# Reading the interface between a minibinder and TonB

The starting design is a 71-residue minibinder that lays its first strand alongside a strand of its target, the energy transducer TonB from Bradyrhizobium, and rests its first helix on a neighboring hydrophobic surface.

Target sequence: MRFHSYPAGGNGQRGVVRLVFTLGRGGQVLSSHLGGSSGNPTFDARALAMVRQAQPFPAFPSEITQGSMGFSVPVAFVPR

Starting binder sequence: MSDIEIPVITIKSKDKEEAKFLVKIALKFLSNQKFPPKISISFPVFGGGKEKKVTISSKEEAEKLLKELSQ

Predicted structure:
């Protein structure tokens, strides 16, 4: 069991979510999920919401010939 | 500064054409968010195996980067 350590109140520790999503050629979100939790469910939920809120994504230009593109990206939540 | 945590999304690009499309994607992440993310895009610099990393945090910065990559 991972203990809750992300608000390491004295040190400003930050969580990292691994955000996984796939876009189709038309810019549609084919799938999205977490590949890795930050340990903070609020940050996890915010990461997924960012994909939903960014829609619609741009369609692929003709130079990109794949029918879909997969993304697996770190999202670090840091103090401003 | 602010106590509000902001997400920083990091995306690696393998070439300039992919980087241009990734900037367009970043524009969508920068829009319609209560707390917009910062987006770091890295792409290779030929001749050294090194990467250049550009961080954008506004639509204006993203549009400027897209223009630079399109030249």
């Amino acid at each position: 069991m991972r203990f809750h350590s992300y608000p390491a109140g004295g040190n400003g520790q930050r969580g990292v979510v691994r955000l996984v999503f796939t876009l189709g050629r038309g810019g549609q979100v084919l799938s999205s999920h977490l590949g890795g939790s930050s340990g903070n469910p609020t940050f996890d939920a915010r990461a997924l919401a960012m994909v939903r809120q960014a829609q619609p994504f741009p369609a692929f230009p003709s130079e990109i010939t794949q029918g879909s593109m997969g993304f697996s990206v770190p999202v670090a939540f840091v103090p401003r | 500064m602010s106590d509000i945590e902001i997400p920083v999304i990091t995306i690696k690009s393998k070439d300039k054409e992919e980087a241009k499309f990734l900037v367009k994607i970043a524009l969508k992440f920068l829009s319609n968010q209560k707390f917009p993310p910062k987006i770091s895009i890295s792409f290779p610099v030929f001749g050294g195996g090194k990467e250049k990393k550009v961080t954008i945090s506004s639509k204006e910065e993203a549009e400027k980067l897209l223009k630079e990559l399109s030249q």

Binder residues I6, V8 and T10 form backbone hydrogen bonds with target V78, A76 and P74. From the binder's helix, F21 lies against the target loop around F60, I25 meets target L23, F57, P58 and F71, and F29 covers the patch around target M50 and A54.

However plausible they look, all structures and binding effects here are computed, not measured. Each round makes one or more replacements in the incumbent, the best design so far, and is judged against it.

## The helix face and the strand beside it

Round 1. What is the binding consequence of I9V, K28H and N32Y?

Prediction: Decline. The modelled loss is large, and the incumbent stays. In the binder's strand, I9 touches target M50, V73 and V75, whereas the shorter valine reaches only V73. H28 keeps the lysine's hydrogen bond to the backbone of target P56 and adds one to A54, while position 32 has no lasting contact in either form. Binder F29 also loses target F21. Thinner hydrophobic packing is a plausible cause, though no replacement is isolated.

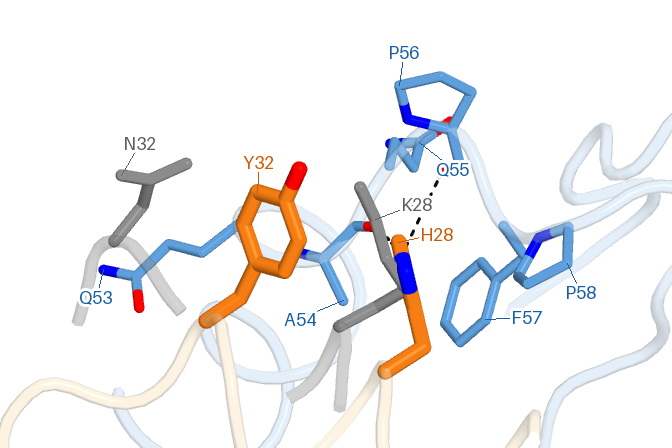
K28H and N32Y near target Q53 through P58, with old side chains in gray, new ones in orange and target residues in blue. Here and below, any dashes link polar atoms that lie close in one sampled model; the discussion ignores those that don't recur across predictions.

Round 2. Is binding gained or reduced with E5M, F21V and K28L?

Prediction: Greatly reduced, so the incumbent stands. The variant cannot be placed reliably on the target, leaving its contacts unknown. In the incumbent, E5 lies against target F43 and V78, F21 spreads over the target loop, and K28 bonds to the backbone of target P56. Disturbing these separate sites together may leave too little support.

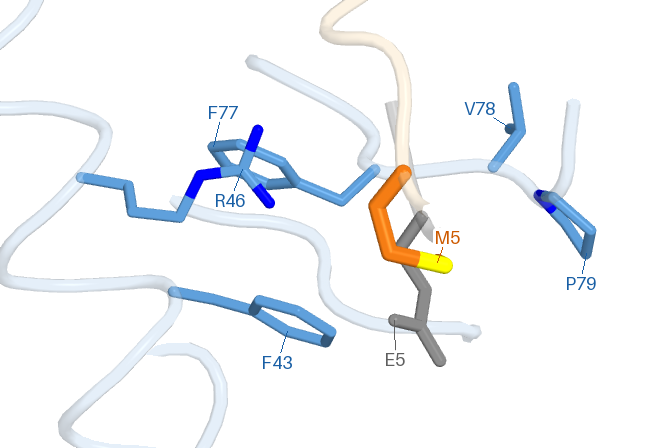
E5M with target F43, R46, F77, V78 and P79.

Round 3. Should one worry about binding with I6V and F21V?

Prediction: No, they seem to leave it about the same, and the incumbent remains. V6 preserves the backbone pairing with target V78 and the contact with R80. V21 holds target P61, I64 and M69 but gives up P58, A59 and F60. Changes elsewhere may compensate: binder L22 reaches target F3, binder N32 engages target A54, and binder E17 is no longer near the like charge of target E63.

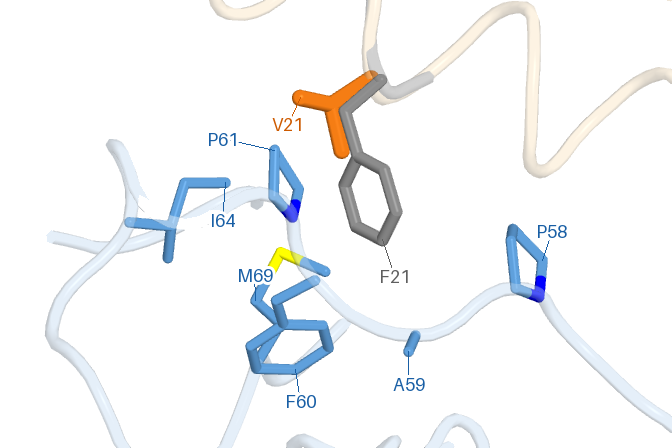
F21V with target P58 through P61, I64 and M69.

Round 4. What verdict describes the effect of I25K on binding?

Prediction: Decline. The computed drop is steep, and the replacement is discarded. Binder I25 sits among the nonpolar side chains of target L23, F57, P58 and F71, and with lysine there no dependable bound arrangement emerges. The likely reason is the cost of burying a charge with nothing to pair it with.

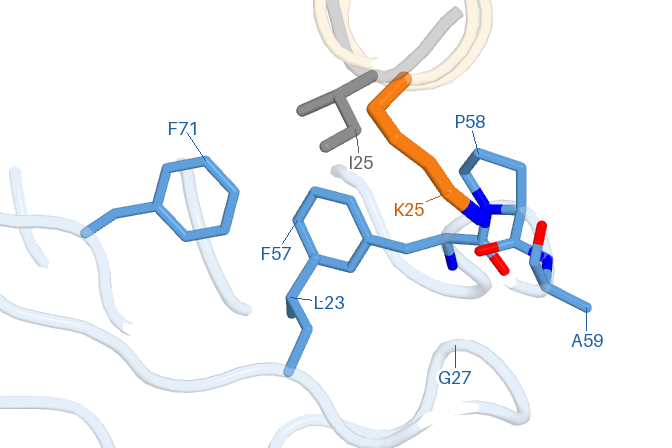
I25K, with the variant laid onto the incumbent's pose, near target L23, F57, P58 and F71.

Round 5. Do I6L, K28N and Q33R strengthen or weaken binding?

Prediction: They weaken it greatly, and none is kept. L6 loses the isoleucine's pairing with target V78 and its contact with R80, while binder E5 lets go of target F43 and R46. R33 loses the glutamine's hold on target M50, although N28 still bonds to the backbone of target P56 and now to A54. The pattern suggests that the start of the binder's strand peels away.

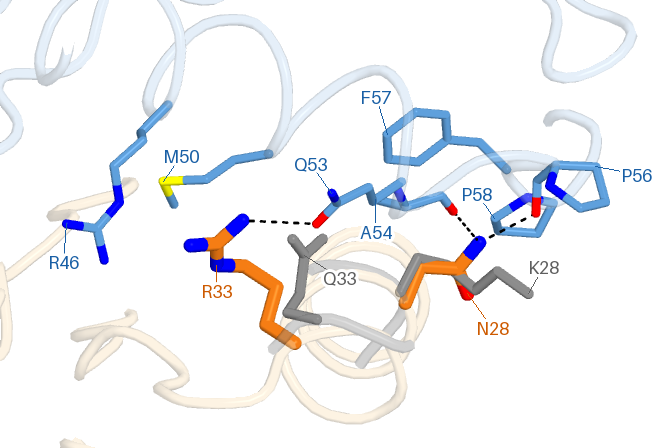
K28N and Q33R with target M50, Q53, A54, P56 and F57.

## The start of the strand and the loop after the helix

Round 6. Are E5Y and S42N a cause for concern?

Prediction: No, they should enhance binding, and the variant becomes the incumbent. Y5 retains the glutamate's contacts with target F43, V78 and R46 and extends to F77 and P79. Binder D3 gains a backbone hydrogen bond with target R80. Position 42, in the binder's second strand, has no stable target contact before or after. An aromatic ring on this largely nonpolar patch is the likelier explanation, but it is not tested alone.

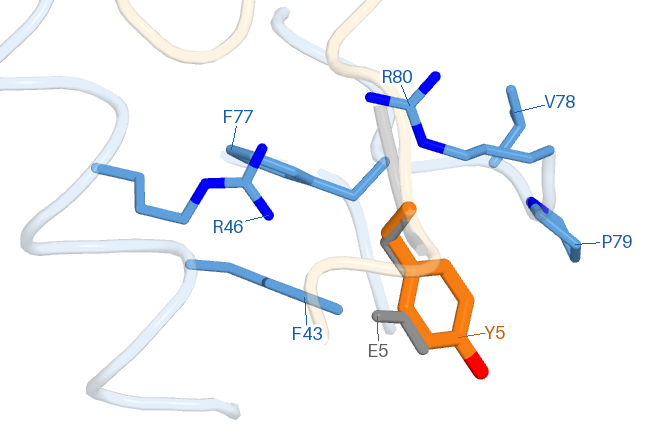
E5Y with target F43, R46 and F77 through R80.

Round 7. What does Q33P mean for binding?

Prediction: Improvement. The proline is carried forward. This loop position gives up its contact with target M50, including a hydrogen bond to that residue's backbone, and binder Y5 loses its bond to target R46. In exchange, binder N32 bonds to target Q53 and binder F35 settles against target R46. Proline restricts the backbone, so it may shape the loop in a way that presents its neighbors better.

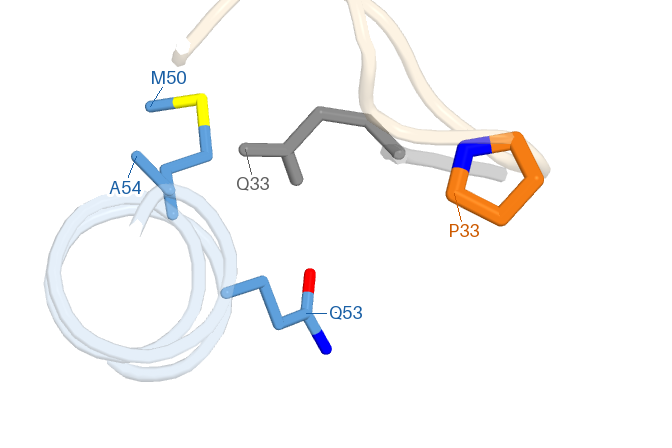
Q33P with target M50, Q53 and A54.

Round 8. Is binding gained or reduced with S2D, I6D and K24L?

Prediction: Neither; it is about unchanged, and the incumbent stays. D2 engages target R46 as the serine does. D6 keeps the contacts with target V78 and R80 and adds a salt bridge to R80, and L24 rests on target P58, which the lysine only grazes. The additions bring no clear modelled benefit, perhaps because a salt bridge at the rim must compete with water.

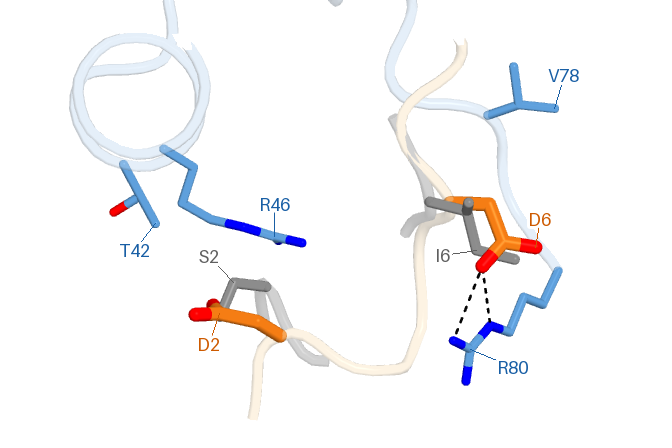
I6D and S2D with target T42, R46, V78 and R80.

Round 9. Should one worry about binding with I4N, P7A and V8I?

Prediction: No, it should improve, and all three enter the incumbent. Each position keeps its partners: N4 pairs with the backbone of target R80, A7 touches target M50 and F77, and I8 pairs with target A76. Nearby, binder I6 gains packing against target V78 and binder F35 against F77, while binder S2 loses its bond to target R46 and binder Y5 leaves P79. Removing a proline may let the strand settle better, although the credit cannot be divided here.

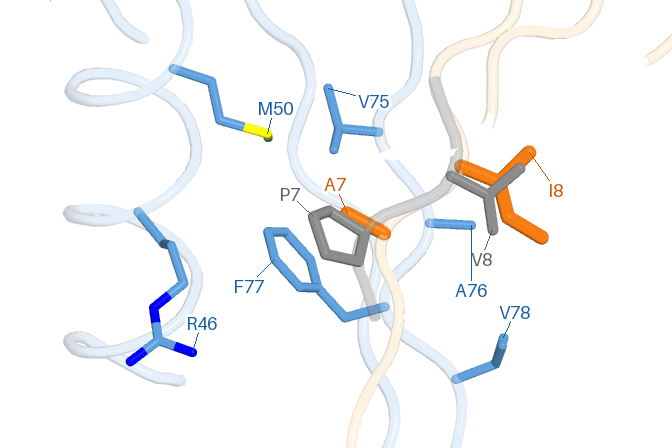
P7A and V8I with target R46, M50 and V75 through V78.

## Along the paired strand and the helix rim

Round 10. What verdict describes the effect of T10W, K24E and N32A on binding?

Prediction: Decline. The incumbent is retained. W10 keeps the threonine's backbone bond to target P74 and also leans on that residue. E24 meets target P58 more fully than the lysine does, but A32 lacks the amide that bonds to target Q53. Binder D3 loses its bond to target R80 and binder I11 loses V73. These losses may outweigh the new contacts and the separation of binder E17 from target E63.

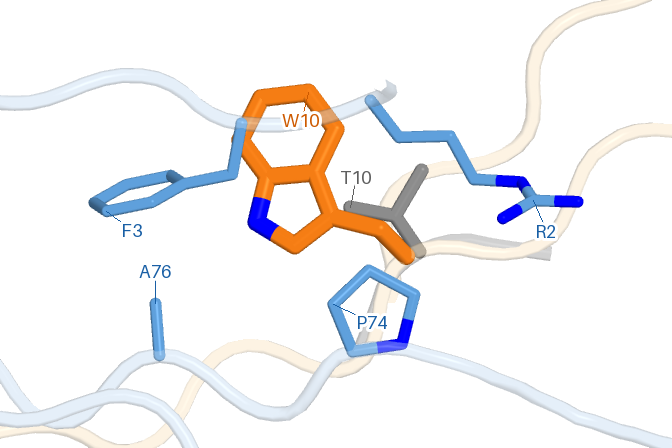
T10W with target R2, F3, P74 and A76.

Round 11. Do I6K and F21L strengthen or weaken binding?

Prediction: They weaken it sharply, and both are dropped. K6 stays paired with target V78 but loses R80, plausibly because the positive charges repel. L21 keeps much of the phenylalanine's footprint but misses target A59 and M69. Since the still smaller valine is tolerated at binder position 21 in round 3, suspicion leans toward the lysine, without clearing the leucine.

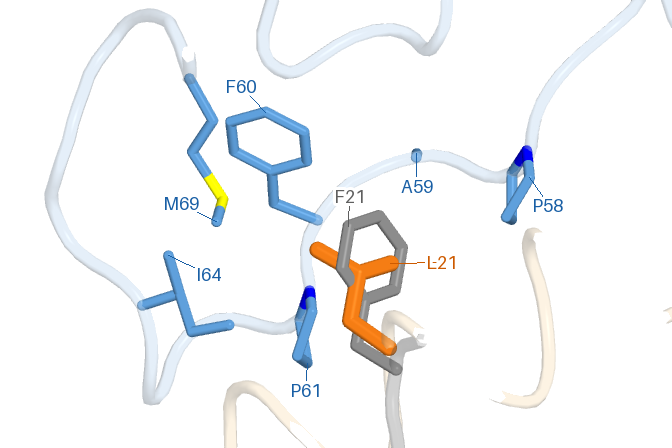
F21L with target P58 through P61, I64 and M69.

Round 12. Is T10W on its own a cause for concern?

Prediction: Yes, binding is expected to worsen greatly, so T10 stays. The tryptophan again keeps the backbone bond and adds contact with target P74, while neighboring binder I11 loses target F71. The bulky ring may unseat this end of the strand, though the contacts scarcely explain so large a loss, or why round 10 fares less badly.

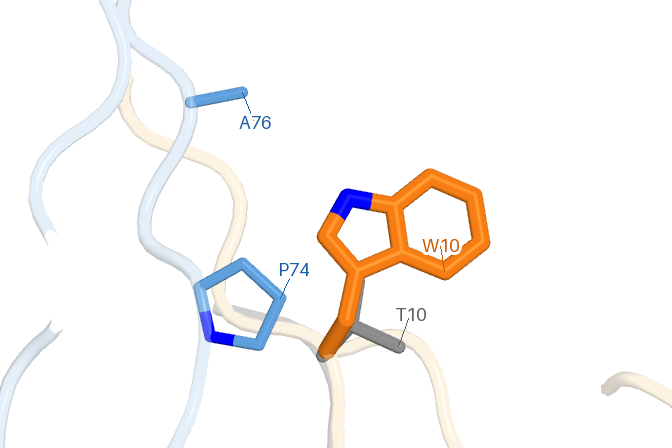
T10W with target P74 and A76.

## Outlying positions and the paired strand

Round 13. What is the binding consequence of K34V and S40E?

Prediction: None. The variant is about level with the incumbent and is not adopted. Neither the binder's loop position 34 nor its second-strand position 40 holds a lasting target contact, before or after. Target M50 exchanges binder A7 for binder F35, apparently an even trade.

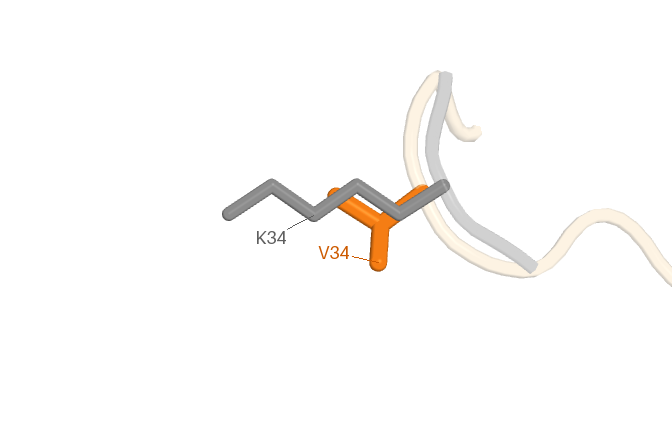
K34V, with no target residue close enough to be drawn.

Round 14. Is binding gained or reduced with A7P and S57K?

Prediction: Reduced, and the incumbent holds. The restored proline touches target M50 and F77 as alanine does, and binder loop position 57 engages the target in neither form. Binder Y5 regains target P79 and binder I8 reaches V78, but binder I6 loses its packing against target V78 and R80, and binder F35 leaves F77. This partly reverses round 9 and suggests that alanine suits the strand better, although S57K may contribute.

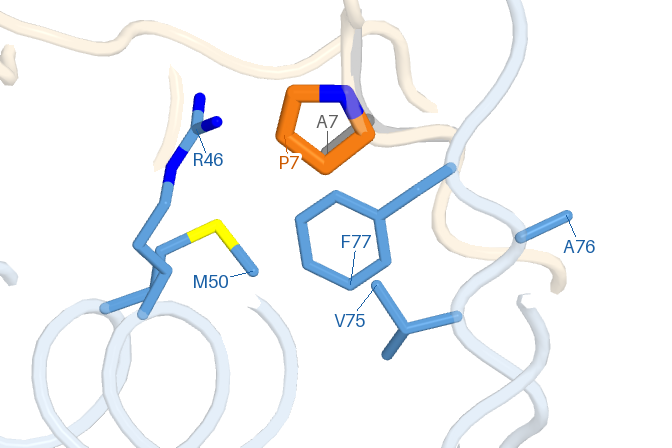
A7P with target R46, M50, V75, A76 and F77.

Round 15. Should one worry about S40E by itself?

Prediction: No, it seems to leave binding alone, and the incumbent keeps its serine. Neither side chain makes a stable target contact. As in round 13, a negative charge appears to be tolerated at this spot on the binder's second strand.

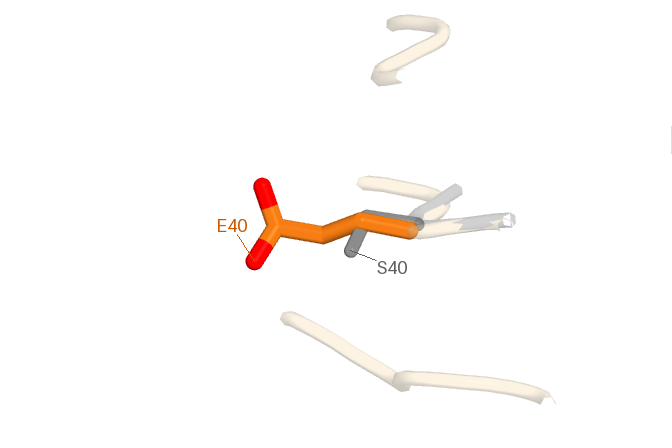
S40E, with no target residue near enough to be drawn.

Round 16. What verdict describes the effect of I6K, T10W and P44T on binding?

Prediction: Decline. The modelled loss is large, and nothing is carried forward. K6 again loses target R80. W10 lies across target P74 and A76, while binder I11 loses target F71 and V73. Binder position 44 has no lasting target contact either way. Given round 12, the tryptophan could be enough to explain the result.

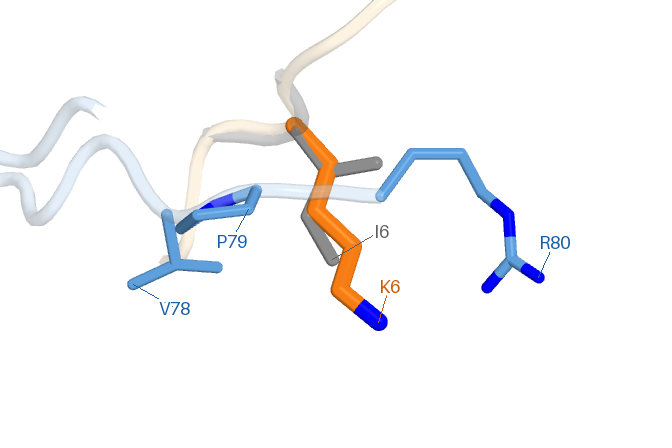
I6K with target V78, P79 and R80.

Round 17. Is binding gained or reduced with I6K, A7P and S57K?

Prediction: Greatly reduced, and the incumbent stays. K6 retains the backbone bond to target V78 but none of the isoleucine's packing against V78 and R80. P7 still touches target M50 and F77, and K57 finds no steady partner. Binder D3, I11 and F35 lose their respective contacts with target R80, F71 and F77. The variant differs from that of round 14 only by I6K and falls further, which points to a cost for lysine beside target R80.

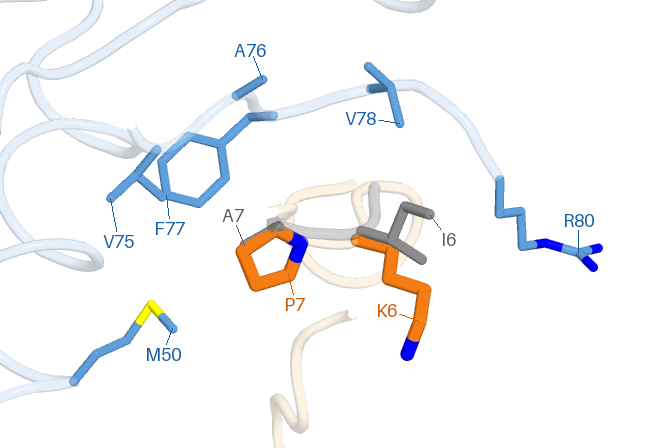
I6K and A7P with target M50, V75 through V78 and R80.

## The whole interface

The best design is the incumbent from round 9, carrying I4N, E5Y, P7A, V8I, Q33P and S42N. It is predicted to bind far better than the starting design, and its interface is modelled with confidence.

Final binder sequence: MSDNYIAIITIKSKDKEEAKFLVKIALKFLSNPKFPPKISINFPVFGGGKEKKVTISSKEEAEKLLKELSQ

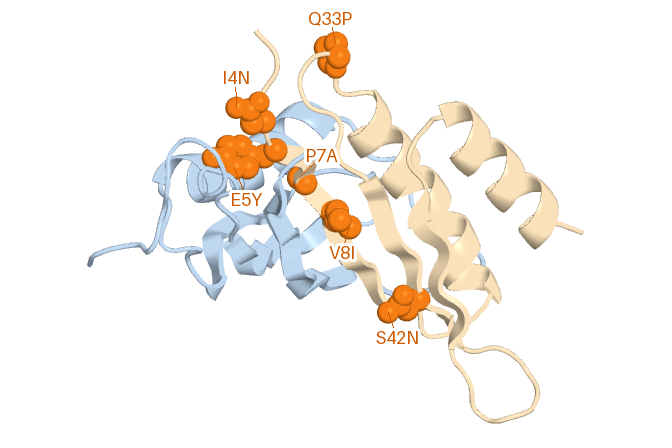
The final complex, with the target in pale blue, the binder in pale orange and side chains that differ from the start as orange spheres.

The predictions favor a binder strand whose positions 4, 6, 8 and 10 pair with the backbone of target R80, V78, A76 and P74. Between them, the preferred design has an aromatic Y5 near target F43, a small A7 against target M50 and F77, and isoleucines at 9 and 11 around target V73. The evidence for Y5 and A7 comes from combined replacements. Binder position 6 accommodates isoleucine, valine or aspartate in the combinations tried.

On the helix, the predictions favor hydrophobic side chains at 21, 25 and 29, with some latitude in size at 21; the case for F29 rests on its contacts alone. Binder K28 reaches the backbone of target P56, and every variant replacing it fares much worse, though always alongside other replacements. In the following loop, proline is favored at 33, with N32 and F35 meeting the target.

The predictions argue most directly against lysine at binder position 25 and tryptophan at 10, then against lysine at 6 and, less certainly, proline at 7. They give little reason to add a contact for its own sake, and favor side chains that let their neighbors stay seated on the target.